# Side-chain requirements of a nanobody against an ATP synthase delta/epsilon domain

An exposed, largely nonpolar protein surface poses a problem of fit, because a binder must exclude water from it while accommodating the polar groups scattered across it. The site examined here, formed mainly of β-strands, belonged to a *Termititenax* protein containing the N-terminal domain of the ATP synthase F1 delta/epsilon subunit. No binder was made or assayed, and all structures and binding effects were computed.

Target sequence: MKCTLVSATEQQIETEITGIFVQAVNGELGVLTGHQPLIAKLKDNSAVRLETAAPAPKIYTVGANSFLQFAGGAAVILTQSFALKVQ

Starting nanobody (VHH): EVQLQESGGGLVQAGGSLRLSCAASGRTDGIIATGWFRQAPGKEREFVAEIFRLGGITYYADSVKGRFTISRDNAKNTVYLQMNSLKPEDTAVYYCAAVSIYPKARYYWGQGTQVTVSS

Co-folded model of the target and the binder:
């Protein structure tokens, strides 16, 4: 599946994602291909873990006012800022 | 491309009410979320409220919960922010923002409308 991170100033598209793991305000949440549509509010300054077929996941930190929308087999993360963590 | 036009800003007494409107035009079929941000002088832009196309789900900043209501009229491509029980602390420029996924995901911003709450 595709996951797109978008802020006011930039976007990043991640493809071939097998799982998306986020820190929602009401608890940790994982989204796999075929999941029901959802929207979740994410904790400020929290990690978004994107798993692929590769052994090392991609990890982003998202800033304030972040949301995950999953619909139509794709994910969008809306945020004020995001940064890829050095792994 | 999406264009956003804000309206409804102005001067209002503390305790009063105001309704902001954000009309979207252009390629609005890709919009997944529309919301409001505000910026007071000398402060960073802060989130106020957001409404998602999916299920009409809404979110609010803690500082405005119970006082502000965001709503959407799909036929008019317009989002409203009803602001009740206004306080001087609500004084700011209010920006409409929308996230569209077509052709690529990005934010679109209005030019802002001033809201001033006097005592």
């Amino acid at each position: 599946m595709k996951c797109t991170l978008v802020s006011a100033t930039e976007q990043q598209i991640e493809t071939e994602i097998t799982g998306i793991f986020v820190q929602a305000v009401n608890g940790e949440l994982g989204v796999l291909t075929g999941h029901q549509p959802l929207i979740a509010k994410l904790k400020d300054n929290s990690a978004v873990r994107l798993e692929t077929a590769a052994p090392a996941p991609k990890i982003y930190t998202v800033g304030a006012n972040s949301f995950l929308q999953f619909a139509g087999g794709a994910a969008v993360i809306l945020t004020q800022s995001f940064a890829l963590k050095v792994q | 491309e999406v264009q956003l036009q804000e309206s409804g800003g102005g001067l209002v007494q503390a305790g009063g009410s105001l309704r902001l409107s954000c009309a979207a035009s252009g390629r609005t079929d890709g919009i997944i979320a529309t919301g409001w941000f505000r910026q007071a002088p000398g402060k960073e832009r802060e989130f106020v409220a957001e409404i998602f196309r999916l299920g009409g789900i809404t979110y609010y900043a803690d500082s405005v919960k119970g006082r502000f209501t965001i709503s959407r009229d799909n036929a008019k491509n317009t989002v409203y922010l009803q602001m009740n029980s206004l306080k001087p602390e609500d004084t700011a420029v209010y920006y409409c923002a929308a996230v569209s996924i077509y052709p690529k995901a990005r934010y679109y911003w209005g030019q802002g409308t001033q809201v001033t709450v006097s005592s």

Residues were numbered sequentially along each chain, without an antibody numbering scheme. In each round, one binder substitution was made in the template, the best design up to that point, and compared with it.

## The CDR2 and CDR3 flanks

In round 1, Leu54Thr was predicted to make the binder stick to the target much less tightly. Leu54, in CDR2, had rested against target Pro37 and Ile39, whereas the variant could not be placed reliably. Threonine, shorter and partly polar, was probably a poor match for this nonpolar patch.

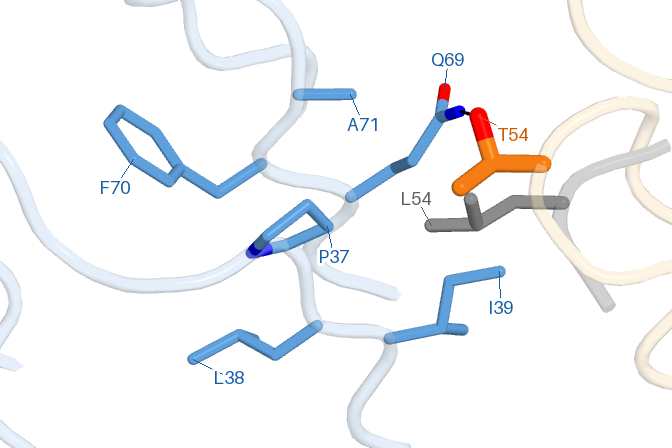
Leu54Thr near target Pro37, Leu38 and Ile39, with the old side chain in gray, the new one in orange and target residues in blue. Dashes in these pictures mark polar contacts in a single prediction; only those that persist from model to model count as bonds in the text.

In round 2, Tyr107Val seemed, relative to the template, to strongly disfavor formation of the modelled complex. The CDR3 tyrosine had lain across target Val6, Ser7 and Ala8, a stretch that a small branched side chain would struggle to cover. No dependable binding arrangement emerged.

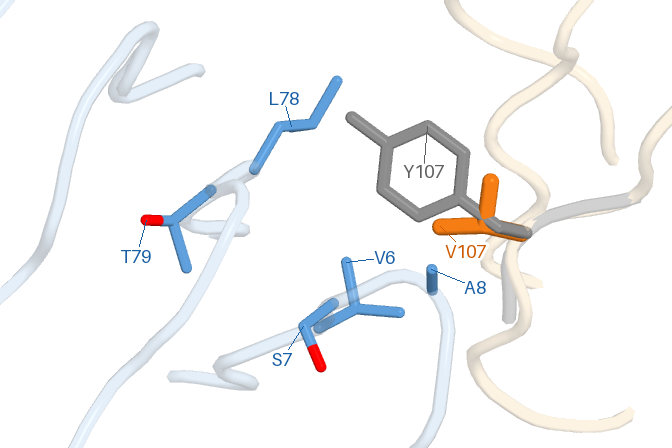
Tyr107Val, overlaid on the earlier design's pose, beside target Val6, Ser7 and Ala8.

In round 3, Leu54Tyr greatly weakened predicted binding. The variant's position was too uncertain to show what replaced the leucine contacts with target Pro37 and Ile39. With both a smaller and a larger hydroxyl-bearing residue faring poorly, the patch appeared to prefer a medium-sized aliphatic group.

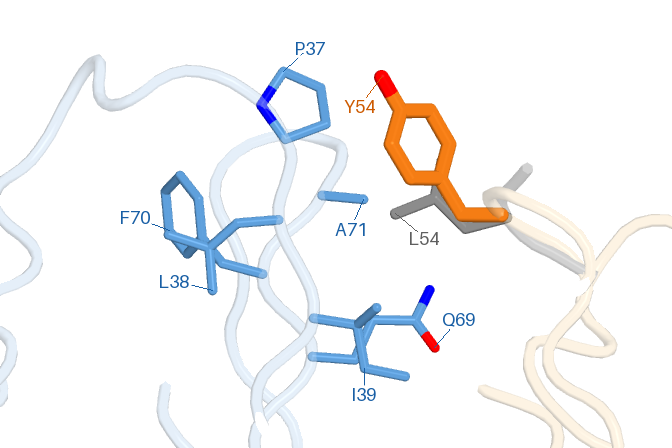
Leu54Tyr near target Pro37, Leu38 and Ile39.

In round 4, Arg106Tyr was computed to be favorable for binding, and the variant became the template. Arg106, in CDR3, had only grazed target Val6, and the tyrosine brushed both Val6 and Ala8. An uncharged ring may have suited this nonpolar margin better, although such light contacts did not fully explain the gain.

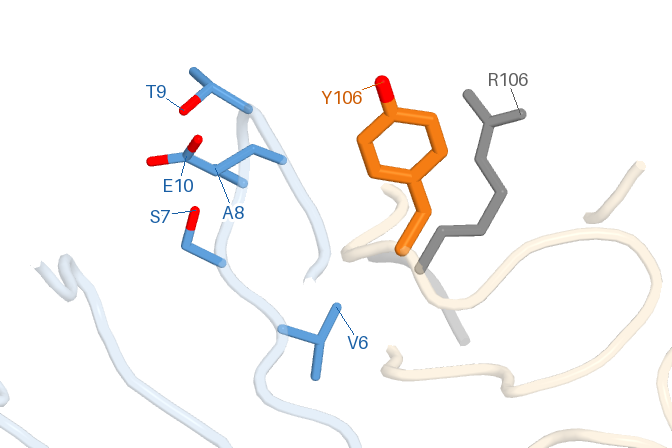
Arg106Tyr beside target Val6 and Ala8.

## The tyrosines opposite target Ala8 and Ile39

In round 5, Tyr107Arg left the binder sticking far less tightly in the prediction. Close packing on target Ser7 and Ala8 gave way to glancing contacts with Val6, Ser7, Ala8 and Leu78, suggesting that a flexible, charged chain could not stand in for the ring. Binder Ala105 shifted from target Val6 to Thr4, and binder Trp109 gained a hydrogen bond to the target Ala8 backbone. Binder Tyr59 lost its hydrogen bond to the target Ile39 backbone.

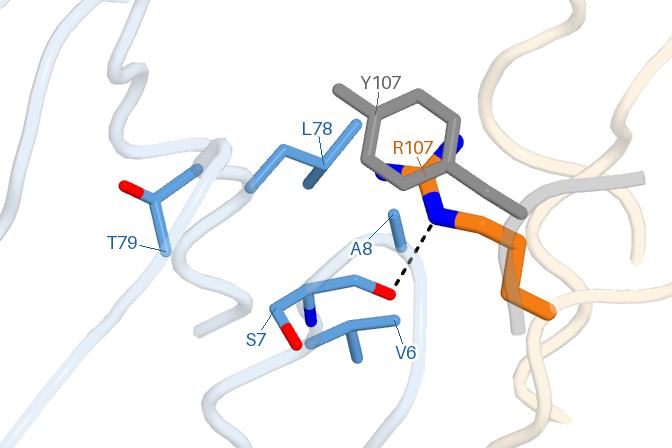
Tyr107Arg near target Val6, Ser7, Ala8 and Leu78.

In round 6, Tyr59Met appeared to strongly disfavor the computed complex relative to the template. Besides its backbone hydrogen bond, this CDR2 tyrosine had packed against target Ile39, Lys41 and Phe67. Methionine offered neither a flat ring nor a hydroxyl, which may explain why no credible placement was found.

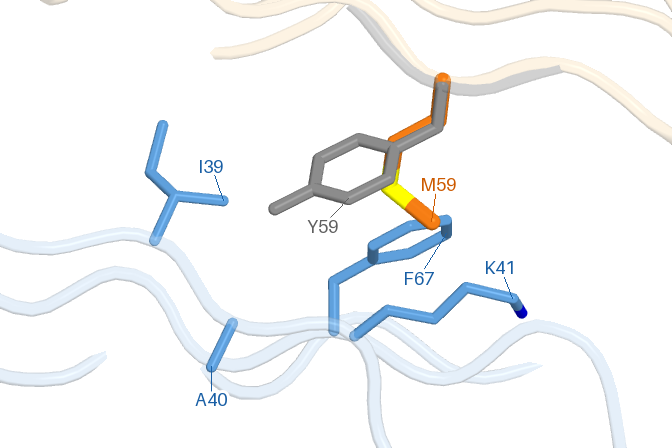
Tyr59Met, overlaid on the earlier design's pose, near target Ile39, Lys41 and Phe67.

In round 7, Tyr107Phe sharply weakened predicted binding. Phenylalanine kept the packing on target Ser7 and Ala8, and binder Leu54 additionally reached target Leu38. The result implicated the missing hydroxyl, but the contacts did not reveal its role.

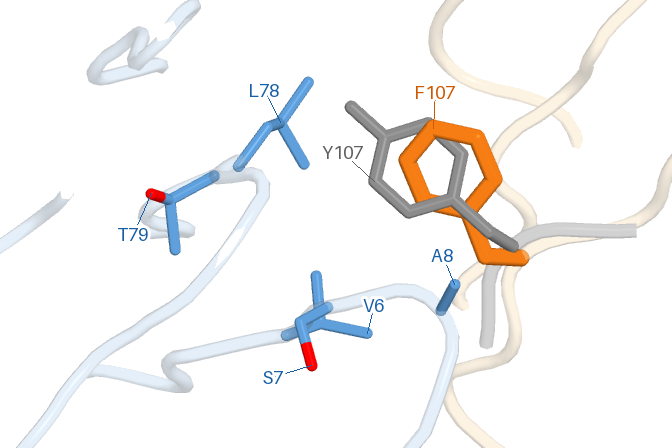
Tyr107Phe beside target Ser7 and Ala8.

## Around target Val76 and Leu78

In round 8, Ala33Gly was highly unfavorable for modelled binding. The CDR1 alanine had just reached target Leu78, while glycine made no lasting contact. Binder Tyr59 lost its bond to the target Ile39 backbone, and binder Leu54 gained contact with target Leu38. So small a change at the interface hardly explained the penalty, and added backbone flexibility may have contributed.

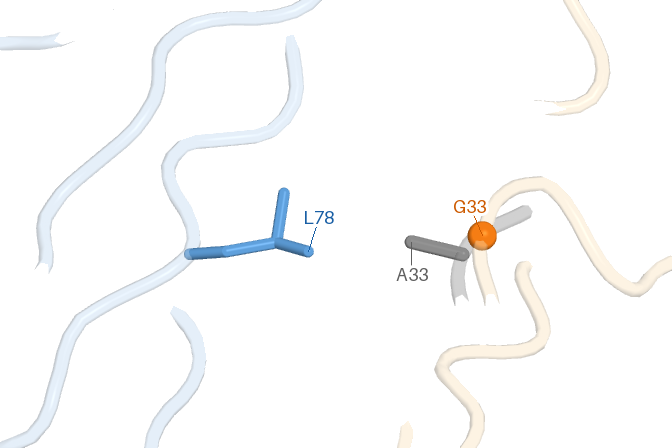
Ala33Gly near target Leu78.

In round 9, Phe52Ile was expected to make the binder stick much less tightly. Phe52, in CDR2, had bridged target Ile39, Phe67 and Leu78, but the variant's placement was unresolved. Isoleucine retained the hydrophobicity, so the ring's breadth and shape probably mattered.

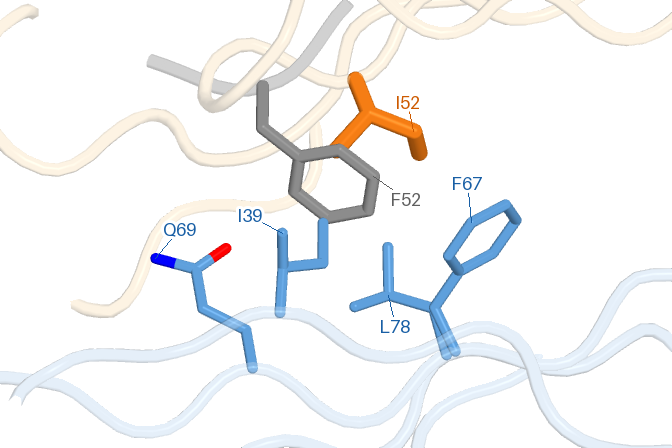
Phe52Ile near target Ile39, Phe67 and Leu78.

In round 10, Ala105Val seemed to favor the modelled complex over that of the template, and it was carried forward alongside Arg106Tyr. In CDR3, alanine had packed only on target Val6, whereas valine also met Thr4 and Val76, its added methyl groups plausibly filling spare room between them. Binder Leu54 gained contact with target Leu38. The hydrogen bond from binder Tyr59 to target Ile39 disappeared, suggesting that it was dispensable.

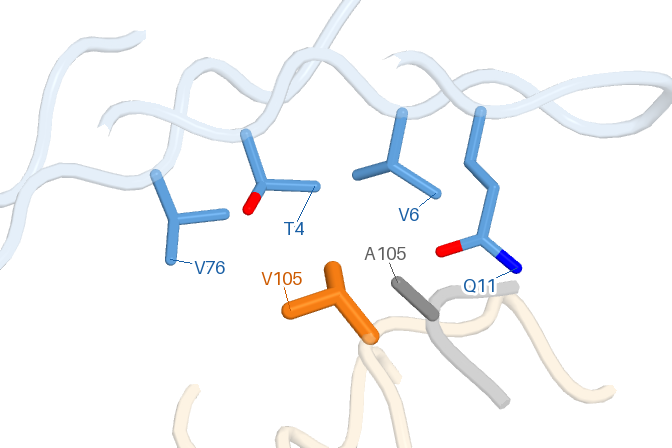
Ala105Val among target Thr4, Val6 and Val76.

In round 11, Phe52Ser severely weakened computed binding. The small, polar serine kept contact with target Phe67 but no longer covered Ile39 or Leu78. The disturbance spread through CDR2, with binder Leu54 leaving target Pro37 and Leu38, and binder Tyr59 leaving target Ile39.

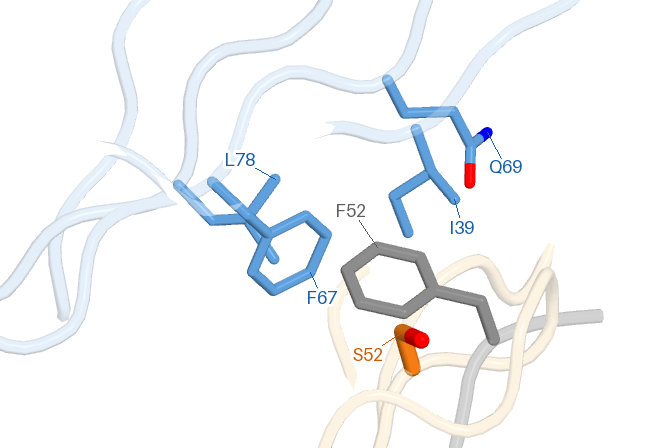
Phe52Ser near target Ile39, Phe67 and Leu78.

In round 12, Phe52Leu was very unfavorable for predicted binding. Leucine held on to target Ile39 and Phe67 but fell short of Leu78. Binder Ile32, Phe37 and Ile57 picked up target Leu78, Ala8 and Phe67, respectively, while binder Phe47 left target Asn65 and binder Leu54 left target Pro37 and Leu38. This repacking apparently could not compensate for the ring.

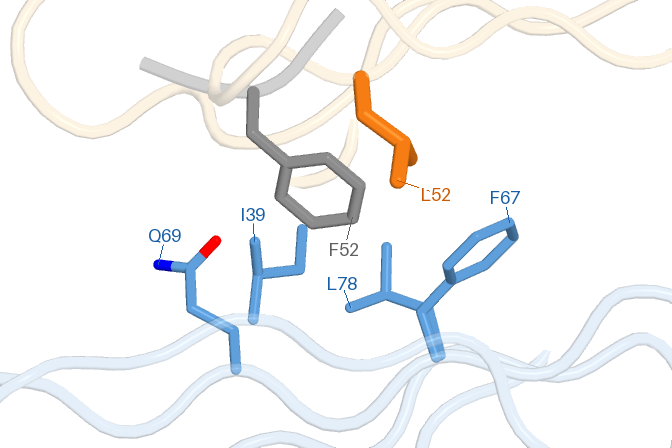
Phe52Leu near target Ile39, Phe67 and Leu78.

## The interface margins and the Phe67 face

In round 13, Gly55Arg was predicted to leave the binder sticking about as tightly as before, and it was not retained. The CDR2 glycine had made no persistent contact, and arginine merely skimmed target Pro37. The position probably faced solvent enough to accept a large, charged group.

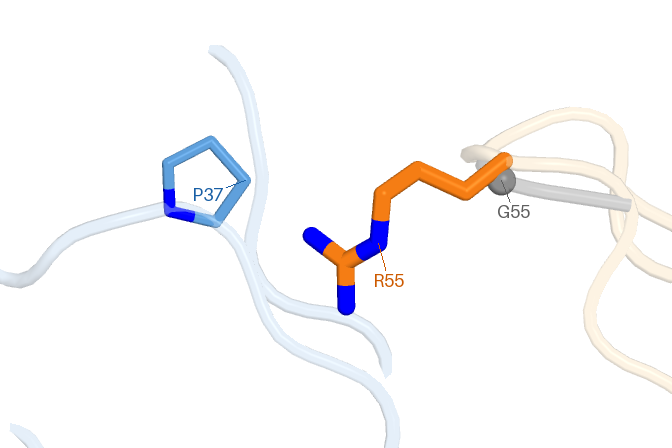
Gly55Arg near target Pro37.

In round 14, Tyr107Phe, now in the template containing Val105, again seemed to strongly disfavor the computed complex. Both rings packed on target Val6, Ser7 and Ala8. The preference for tyrosine thus held in a second background, still unexplained by the contacts.

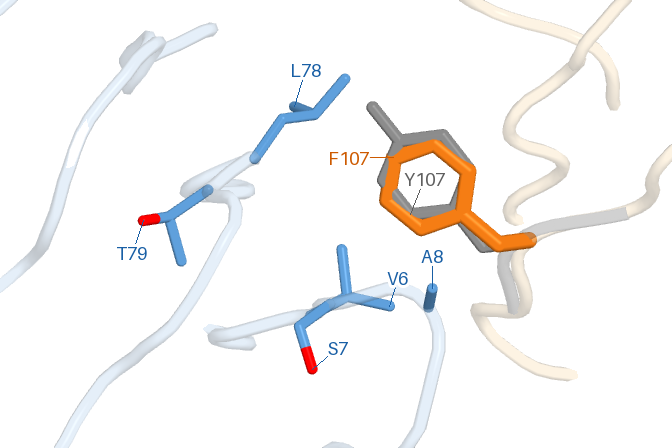
Tyr107Phe beside target Val6, Ser7 and Ala8.

In round 15, Tyr59Lys markedly weakened modelled binding. Lysine kept contact with target Phe67 but gave up Ile39 and Lys41, instead packing on Asn65 and hydrogen bonding to its backbone. Binder Phe47 lost its own contact with target Asn65. As with methionine, a flexible chain seemed a poor replacement for the ring, and a positive charge near target Lys41 may have added to the cost.

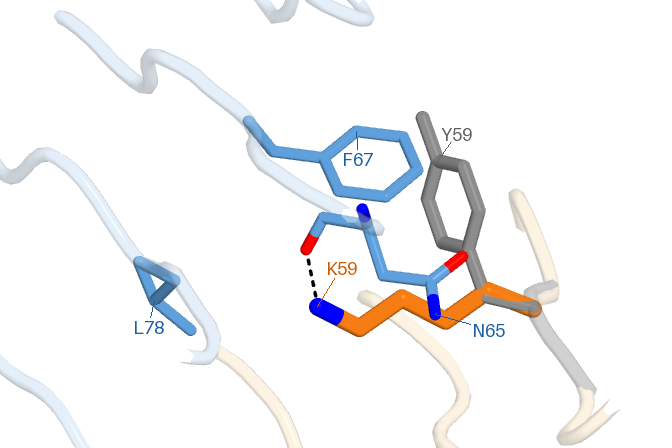
Tyr59Lys near target Asn65 and Phe67, with the old binder overlaid on the new pose.

In round 16, Ile32Val was computed to be strongly unfavorable for binding. The CDR1 isoleucine had spanned target Gln69 and Val76, whereas valine reached only Gln69, which binder Phe52 now also touched. The extra carbon of isoleucine was probably needed to cover target Val76.

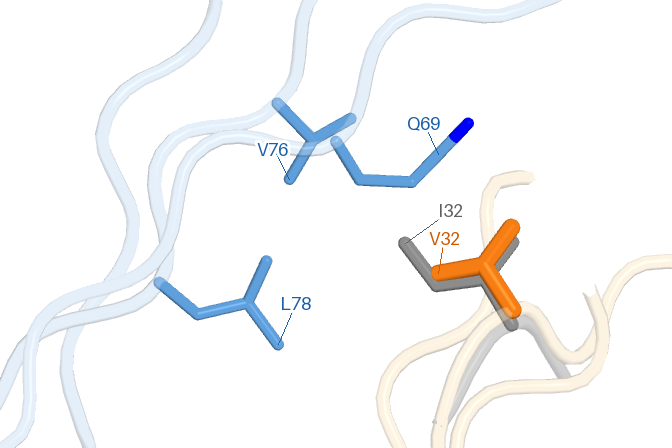
Ile32Val near target Gln69 and Val76.

In round 17, Phe52Met was predicted to make the binder stick far less tightly. No trustworthy arrangement replaced the one in which phenylalanine spanned target Ile39, Phe67 and Leu78. Like isoleucine, serine and leucine, methionine lacked the broad, rigid face that this position seemed to require.

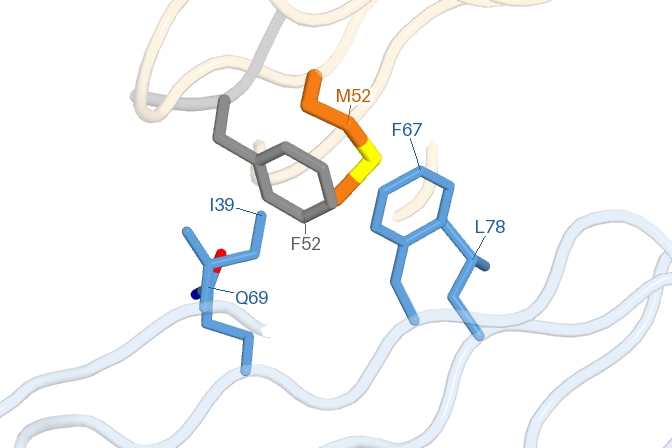
Phe52Met near target Ile39, Phe67 and Leu78.

## The interface as a whole

The best design carried Ala105Val/Arg106Tyr. Its predicted binding was far better than that of the starting nanobody, although the modelled interface was only moderately certain.

Final sequence: EVQLQESGGGLVQAGGSLRLSCAASGRTDGIIATGWFRQAPGKEREFVAEIFRLGGITYYADSVKGRFTISRDNAKNTVYLQMNSLKPEDTAVYYCAAVSIYPKVYYYWGQGTQVTVSS

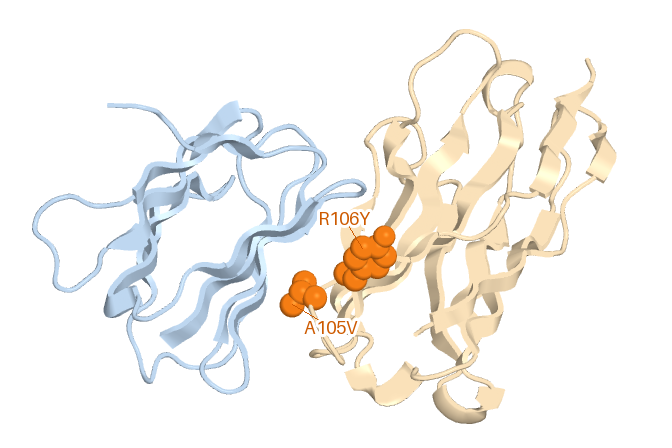
The final complex, with the target in pale blue, the binder in pale orange and the side chains changed from the start as orange spheres.

The predictions favored closely fitted nonpolar and aromatic side chains. In CDR2, these were Phe52 over target Ile39, Phe67 and Leu78, Leu54 against target Pro37 to Ile39, and Tyr59 across target Ile39, Lys41 and Phe67. In CDR1, they favored the reach of Ile32 to target Val76, and alanine over glycine at position 33. In CDR3, they favored Val105 between target Thr4, Val6 and Val76, tyrosine over arginine at position 106, and Tyr107, hydroxyl included, along target Val6 to Ala8. Binder Phe47, Ile57, Val99 and Trp109 completed the interface but were never varied.

The changes to avoid, according to the predictions, were shortening the packed side chains, resizing Leu54 with a polar residue, and replacing the rings at positions 52, 59 and 107 with nonaromatic groups. An introduced charge was tolerated only at the peripheral position 55, and new hydrogen bonds did not make up for lost packing.